# Designing an antibody Fv against single-stranded DNA-binding protein

The target was single-stranded DNA-binding protein from Enterobacterales.

Target sequence: MTAHIAAHGRLVSDVQSKATTNGNSMALARMAVSLPCHAADDGQSTFWLAVTAFGKQADFLAKHGKGDLISVSGSMNISQWTGQDGQVNTGYQVLADSVISAKTVRSGGSRRQ

Starting Fv, numbered sequentially along each chain: VH: QVQLQESGPGLVKPSETLSLTCTVSGFSVNGYDLHWVRQAPGKGLEWLGVILNTGYIDYNTPFTSRLTISVDTSKNQFSLKLSSVTAADTAVYYCARDDDFSFDHWGQGTLVTVSS VL: EIVLTQSPDFQSVTPKEKVTITCRASQSVKKDLHWYQQKPDQSPKLLIKHAKTLQSGIPSRFSGSGSGTDFTLTINSLEAEDAATYYCQQDYSLSLTFGQGTKLEIK

This is the structural model for those sequences.
């Protein structure tokens, strides 16, 4: 069993893209998700979330850059590593099965004028 | 200490399945991207495949029909099976951990000989 | 598949001399190229990440340069313990590839 997350936030880096061995797309990004936190001075704290996507979701994610607002959903993983100071660090990531933004399917109309 | 250690039979008969296990310590198998790489005697390094910490698995194209990579988080191990082996599969097999897709830690390697 | 071609395949070198090894990619890999050293009967050892970032514990006589398709590993003032085979590796594609290797021996 694994956790499933839906999160809304901003990209904090440009998107890294790679091709898999069979030619499908993979994309890697990081996002900042602002969460309520009563102990924080402004009542908010940042939840850092790594985003991994494949196929069509990777192609869509790759059209975005630092500062763009996205929504993601998918299964979560935890990674841990030992930093140079000997402390165990924890990273959280989502394998996104959905990526949504202002670029998600728009009316193609030019009737804005 | 980060360590990786390959284990498995050193001799495999042609047409059978080569099976290796990498036991890791100092980190969790599901926290890193983990790879298998091999080196035929006197030859260069050949990447076989990866299991990402998301569970996504990718194989080098020549091996897609014969290679299986799997992970056992309860034992902190990941494994390789290569089916239908021939003498061309004789090599030293390494497991390796990546850090941003370069290999920062390697096992010591295990020689597998395919011979009748 | 991204092919990495190293040059030379083999070089016999004199201690204290400067040695240059090249790696040419069949298409641009930007800066996604890494260098390894492998001594006989040992596992490879990461020397340089992302073309030019020297790894901790690696002597400063090693350096890397390049981007795109042409990359260079340089050993300033070669030492006897530098006799080894050197490999480049790219990760621009998830289908990772290595160069064929460059073997350095001491004259």
């Amino acid at each position: 069993m694994t956790a499933h997350i839906a999160a809304h936030g901003r990209l904090v880096s440009d998107v890294q893209s790679k091709a898999t061995t069979n030619g499908n797309s993979m994309a890697l990004a990081r996002m900042a998700v602002s969460l309520p936190c009563h102990a924080a001075d402004d009542g908010q704290s940042t939840f850092w979330l790594a985003v991994t996507a494949f196929g069509k979701q990777a192609d869509f994610l790759a059209k975005h850059g630092k500062g763009d607002l996205i929504s993601v959903s998918g299964s979560m993983n935890i990674s841990q590593w030992t930093g140079q100071d000997g402390q165990v660090n924890t990273g959280y990531q989502v394998l996104a099965d959905s990526v949504i933004s202002a670029k998600t399917v728009r009316s193609g109309g030019s009737r804005r004028q | 200490q980060v360590q990786l250690q390959e284990s498995g039979p050193g001799l495999v008969k042609p047409s059978e399945t080569l099976s290796l296990t990498c036991t890791v310590s100092g980190f969790s198998v599901n926290g890193y991207d983990l790879h298998w790489v091999r080196q035929a005697p006197g030859k260069g390094l050949e990447w076989l495949g990866v299991i990402l910490n998301t569970g996504y698995i990718d194989y080098n194209t020549p091996f897609t029909s014969r290679l299986t990579i799997s992970v056992d988080t309860s034992k902190n191990q990941f494994s390789l099976k290569l089916s239908s082996v021939t003498a061309a599969d004789t090599a030293v097999y390494y497991c390796a951990r990546d850090d941003d897709f370069s290999f920062d830690h390697w096992g010591q390697g295990t020689l597998v000989t395919v011979s009748s | 598949e991204i092919v990495l071609t190293q040059s030379p395949d083999f070089q016999s070198v004199t201690p204290k001399e400067k040695v240059t090894i090249t790696c040419r990619a069949s298409q641009s890999v930007k800066k996604d190229l890494h260098w390894y050293q492998q001594k006989p009967d040992q596992s490879p050892k990461l020397l340089i990440k992302h073309a030019k970032t020297l790894q901790s514990g690696i002597p400063s006589r090693f350096s890397g340069s390049g981007s795109g398709t042409d990359f260079t590993l340089t050993i300033n003032s070669l030492e006897a313990e530098d006799a080894a085979t050197y490999y480049c590796q790219q990760d621009y594609s998830l289908s990772l590839t290595f160069g064929q290797g460059t073997k350095l021996e001491i004259k």

Every structure and outcome here reflects a computed view of the interface, not a laboratory measurement.

## Round 1: VH D58E and F101L

VH D58 hydrogen-bonded to the side chain and backbone of target T21 and touched T20, while VH F101 lay against target K18 and L28. In silico, replacing them with glutamate and leucine sharply lowered affinity. No reliable pose emerged, and neither replacement could be blamed alone. The starting design remained the reference, the best so far.

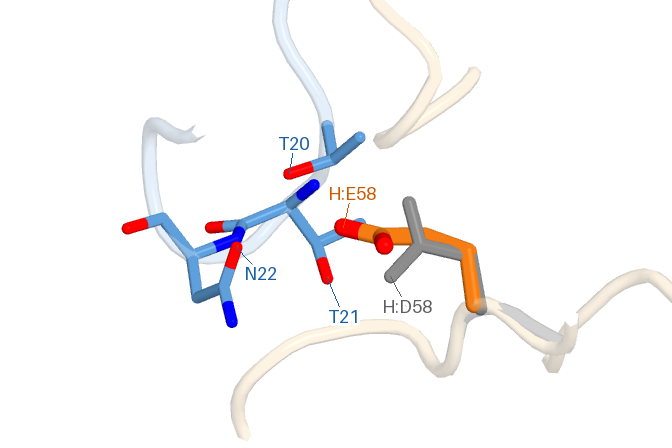
VH D58E laid onto the reference pose near target T20, T21 and N22, with the old side chain gray, the new one orange and target residues blue. These views use one predicted model apiece and draw its polar contacts as dashes; only those that persist from model to model count as bonds in the text.

## Round 2: VH G31T and D58S

VH G31 only brushed target I78, S79 and Q80, whereas VH D58 held target T21. The predicted binding outcome for this pair, against the reference, was a loss.

VH T31 packed against target I78 and Q80 and hydrogen-bonded to the latter, and VH D99 reached target W81. VH S58 still bonded to target T21 but gave up the packing and the bond to its backbone, which may have outweighed those additions.

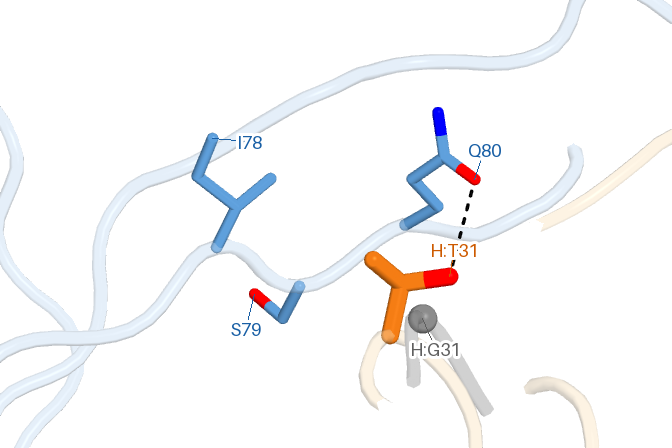
VH G31T beside target I78, S79 and Q80.

## Round 3: VL S93V

VL S93, in CDR-L3, hydrogen-bonded to the backbone of target A19. With valine there, predicted binding went far down. The complex could not be placed with confidence. Valine lacks a hydroxyl, and its branching may also have crowded the target strand.

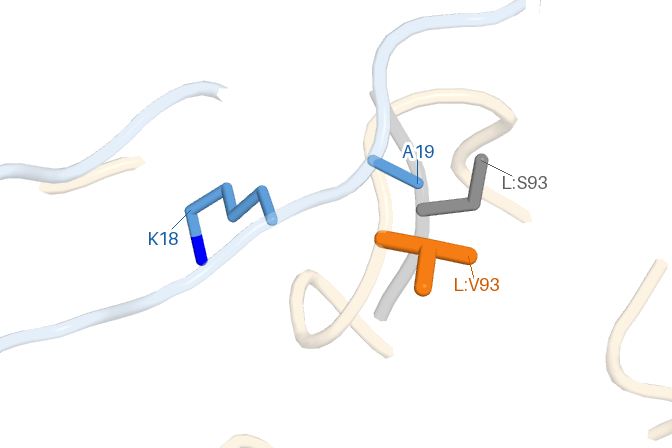
VL S93V beside target K18 and A19.

## Round 4: VL S95L

VL S95 rested against target T21. In silico, leucine left affinity about the same, so the reference stood. VL L95 kept that contact, while VL S93 lost its bond to target A19. That bond alone therefore seemed unlikely to explain round 3.

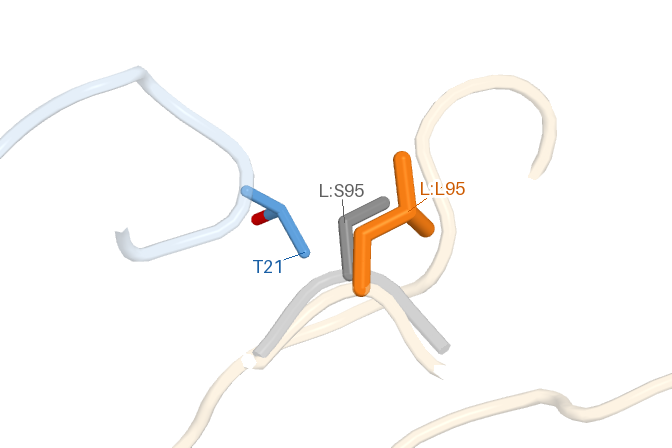
VL S95L beside target T21.

## Round 5: VH D58P

VH D58, the CDR-H2 partner of target T20 and T21, became proline. The computed binding outcome was a large loss, with no dependable pose. Proline cannot supply aspartate's hydrogen bonds and may have distorted the local backbone.

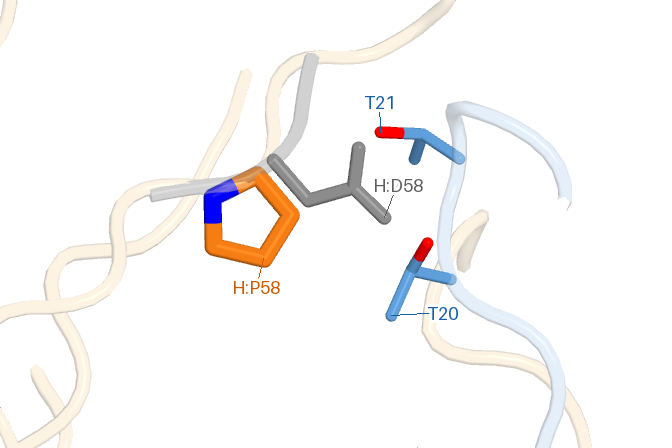
VH D58P beside target T20 and T21.

## Round 6: VH D58R

The same aspartate, bonded to target T21, became arginine. Predicted binding fell steeply, and the pose was uncertain. A long, positive hydrogen-bond donor probably could not stand in for a short, negative acceptor.

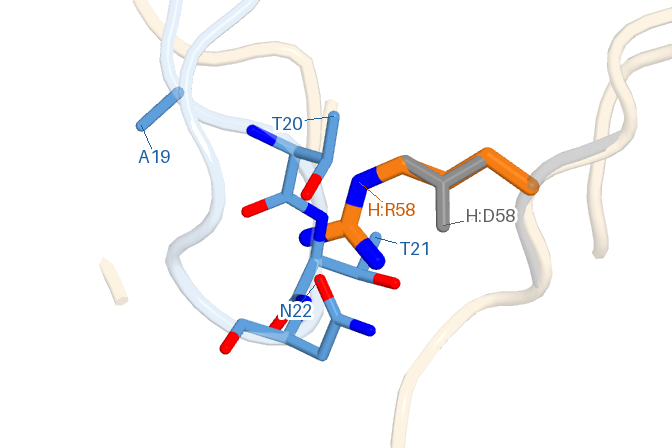
VH D58R laid onto the reference pose near target A19, T20, T21 and N22.

## Round 7: VH Y56W

VH Y56, in CDR-H2, lay against target T20 and F54. Tryptophan was predicted to lower affinity greatly. No trustworthy contacts could be read, but the larger ring may not have fitted the space that tyrosine filled.

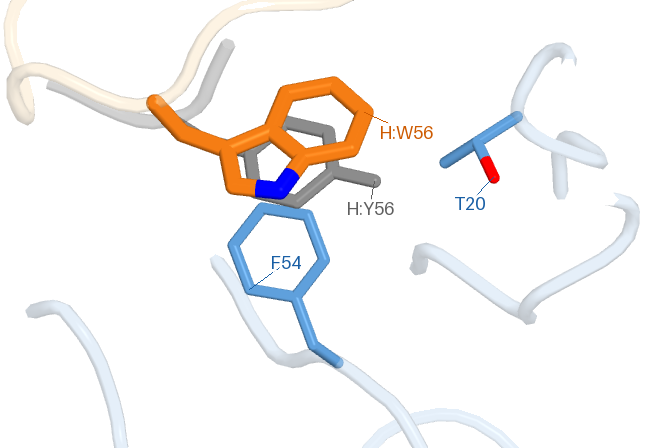
VH Y56W beside target T20 and F54.

## Round 8: VH T54A and D100I

VH T54 touched target T52, and VH D100, in CDR-H3, grazed target Q16. The modelled binding outcome for the pair was a large loss. The pose was unresolved, leaving open whether reduced packing, the removed charge or both were responsible.

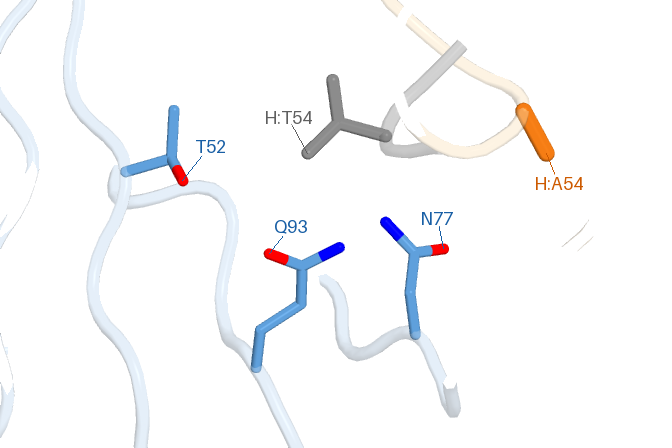
VH T54A laid onto the reference pose near target T52, N77 and Q93.

## Round 9: VH N30I

VH N30, in CDR-H1, scarcely reached target I78. With isoleucine, predicted binding stayed put, and the replacement was not kept. The contact remained marginal, suggesting that the added hydrophobic surface had little to bury against.

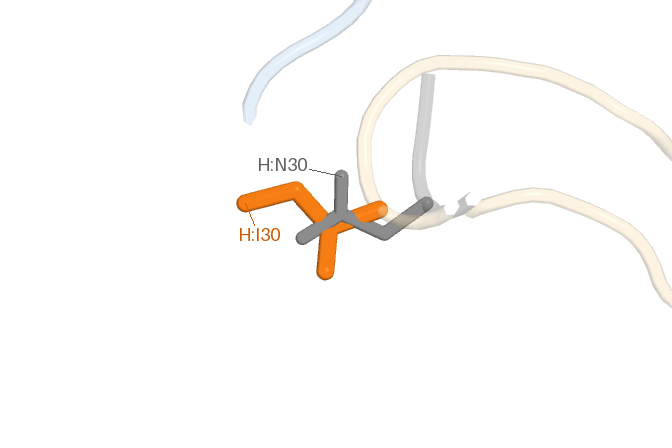
VH N30I, with no target residue near enough to draw.

## Round 10: VL L94W

VL L94 made a backbone-to-backbone hydrogen bond with target A19 and nestled against T20 and M26. In silico, tryptophan cut affinity severely. No convincing pose remained, perhaps because the bulky ring prevented the close approach that backbone pairing needs.

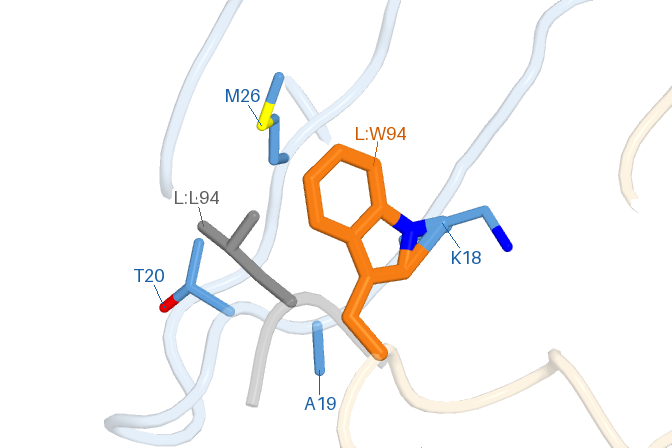
VL L94W beside target K18, A19, T20 and M26.

## Round 11: VH D58Q and VL L94F

VH D58 bonded to target T21, and VL L94 contacted target A19, T20 and M26. With glutamine and phenylalanine, predicted binding dropped far below the reference, and no pose was secure. The effects were inseparable, though consistent with preferences for aspartate at VH 58 and a nonaromatic side chain at VL 94.

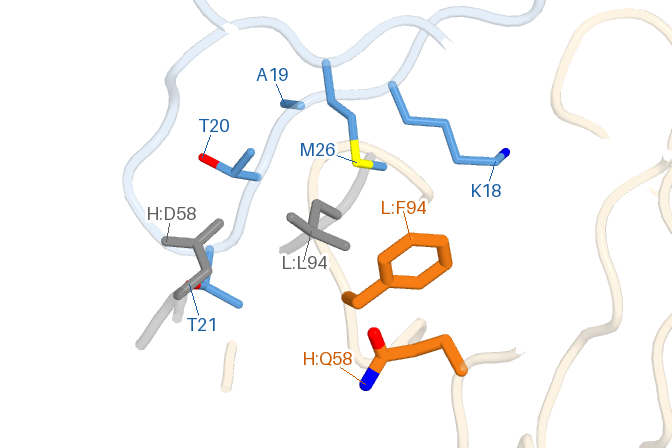
VL L94F and VH D58Q beside target K18, A19, T20, T21 and M26.

## Round 12: VH S28I

VH S28, in CDR-H1, had no lasting contact with the target. The predicted binding outcome for isoleucine was a gain, and this design became the reference.

VH I28 lay against target Q80 and hydrogen-bonded to it through its own backbone, while framework residue VH W47 lost contact with target T21. The larger side chain may have helped settle the loop against the target strand.

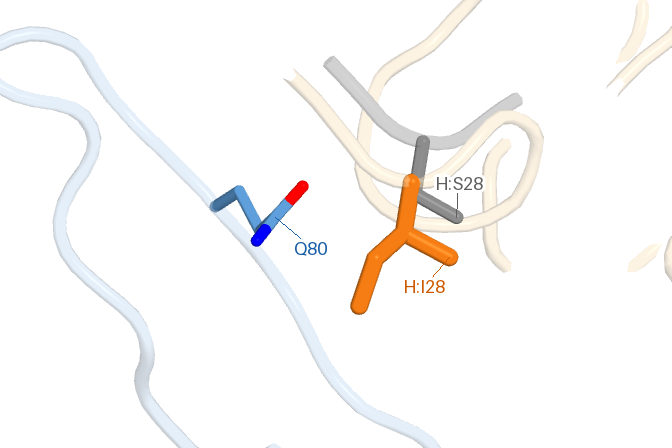
VH S28I beside target Q80.

## Round 13: VL D91L

VL D91, in CDR-L3, held target K18 through a salt bridge and a backbone hydrogen bond. In silico, leucine lowered affinity relative to the new reference. The backbone bond survived but the salt bridge vanished, suggesting that the charge pairing mattered.

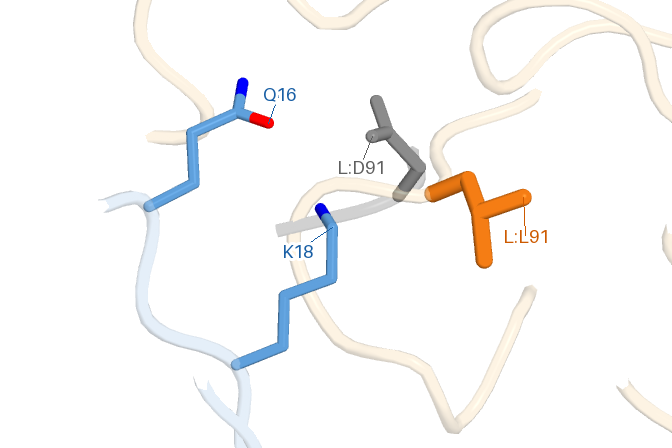
VL D91L beside target Q16 and K18.

## Round 14: VH L52D

VH L52, in CDR-H2, made only glancing contact with target M26 and F54. The computed binding outcome for aspartate was a large loss, without a credible pose. Burying a charge beside these nonpolar residues was probably costly, however light the original contact.

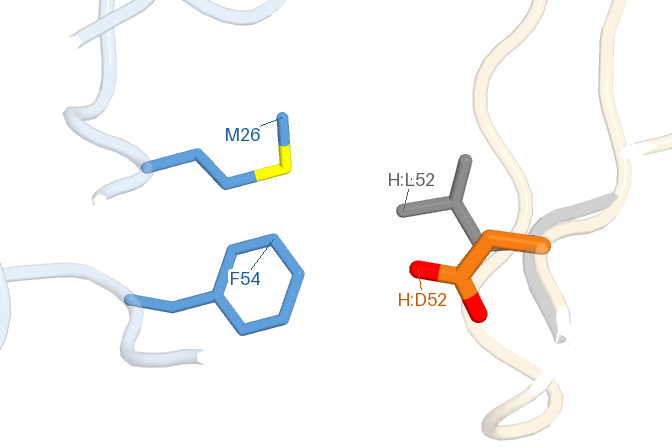
VH L52D laid onto the reference pose near target M26 and F54.

## Round 15: VH G31T

In the current reference, VH G31 shared a backbone hydrogen bond with target Q80. With threonine, predicted binding stayed about level, and the reference was retained.

VH T31 kept that bond, added another to target Q80, and packed against I78 and Q80. VH L52 and D99 gained packing with target F54 and W81, respectively. However, VH I28 lost its hold on target Q80, and VH Y32 lost a bond to target T82, so the changes apparently cancelled. This also pointed to VH D58S as the likelier problem in round 2, although the reference differed.

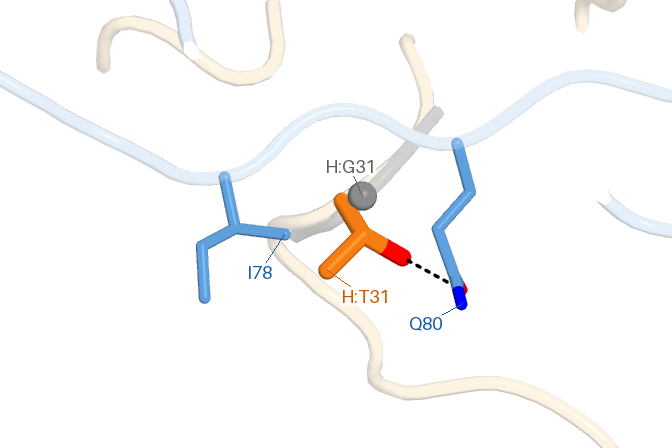
VH G31T beside target I78 and Q80.

## Round 16: VH G31Y and T54I

VH G31 paired with the backbone of target Q80, and VH T54 touched target T52. In silico, tyrosine and isoleucine together raised affinity, and both were carried into the reference.

VH Y31 kept the backbone bond and spread across target I78, S79 and Q80, while VH I54 contacted target T52, F54 and Q93. VH W47 regained target T21, although VH I28 lost target Q80 and VH Y32 its bond to target T82. Broader packing plausibly outweighed these losses, but neither replacement could be credited alone.

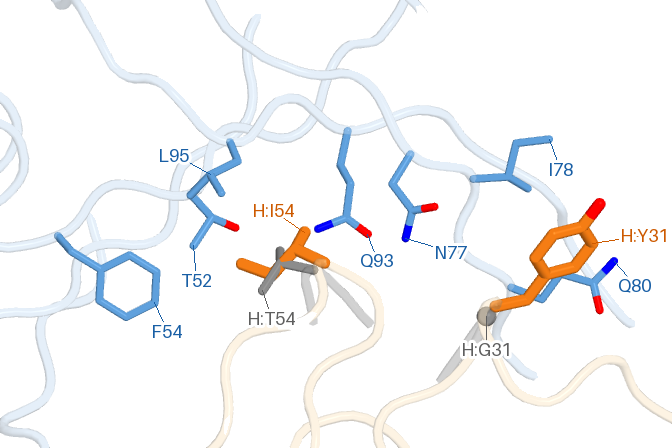
VH T54I and G31Y among target T52, F54, N77, I78, Q80, Q93 and L95.

## Round 17: VH Y32N

VH Y32, in CDR-H1, leaned on target Q80. The predicted binding outcome for asparagine was a gain, making this the reference. VH N32 hydrogen-bonded to target Q80, and VH I28 recovered its backbone bond to that residue. A small amide may have suited the glutamine better than a second ring beside VH Y31.

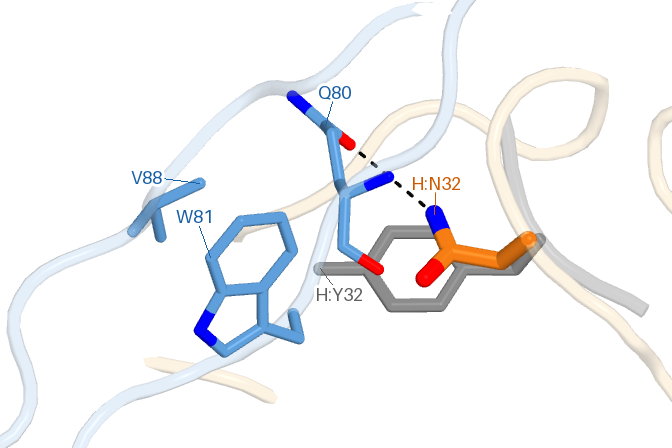
VH Y32N beside target Q80, W81 and V88.

## Round 18: VL S95L

VL S95 still rested against target T21 in the updated reference. With leucine, predicted binding stayed put, and serine was kept. As in round 4, VL L95 touched only target T21, so its extra bulk apparently added little.

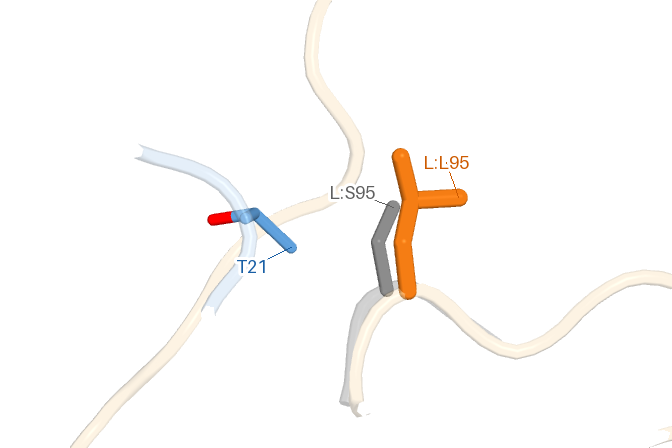
VL S95L beside target T21.

## The design with VH S28I, G31Y, Y32N and T54I

The best design came from round 17. It had a confidently modelled interface and was predicted to bind far better than the start.

Final sequence: VH: QVQLQESGPGLVKPSETLSLTCTVSGFIVNYNDLHWVRQAPGKGLEWLGVILNIGYIDYNTPFTSRLTISVDTSKNQFSLKLSSVTAADTAVYYCARDDDFSFDHWGQGTLVTVSS VL: EIVLTQSPDFQSVTPKEKVTITCRASQSVKKDLHWYQQKPDQSPKLLIKHAKTLQSGIPSRFSGSGSGTDFTLTINSLEAEDAATYYCQQDYSLSLTFGQGTKLEIK

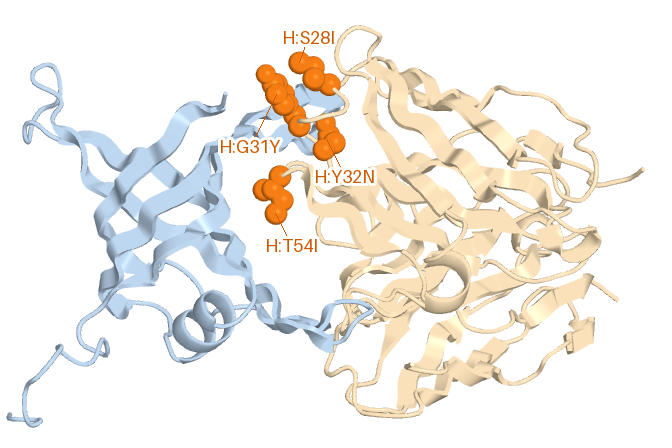
The whole final complex, with the target pale blue, the binder pale orange and side chains that differ from the start as orange spheres.

## What this target wants from a binder

Along target K18 to T21, the predictions favored the original residues: short acids at VH 58 for target T21 and at VL 91 for target K18, with serine at VL 93 and leucine at VL 94 beside target A19. VH F101 covered target K18 and L28, though it was never tested alone.

Around target F54, they favored nonpolar or aromatic side chains of fitting size, namely VH L52 and Y56. Around target Q80, they favored hydrophobic VH I28 and small, polar VH N32. Aromatic VH Y31 and aliphatic VH I54, favored as a pair, extended the packing in both regions.

The predictions argued against replacing VH D58, removing the charge at VL 91, adding an acid at VH 52, or placing valine at VL 93 or tryptophan at VH 56 or VL 94. Extra hydrophobicity at VH 30 or VL 95 brought no predicted benefit.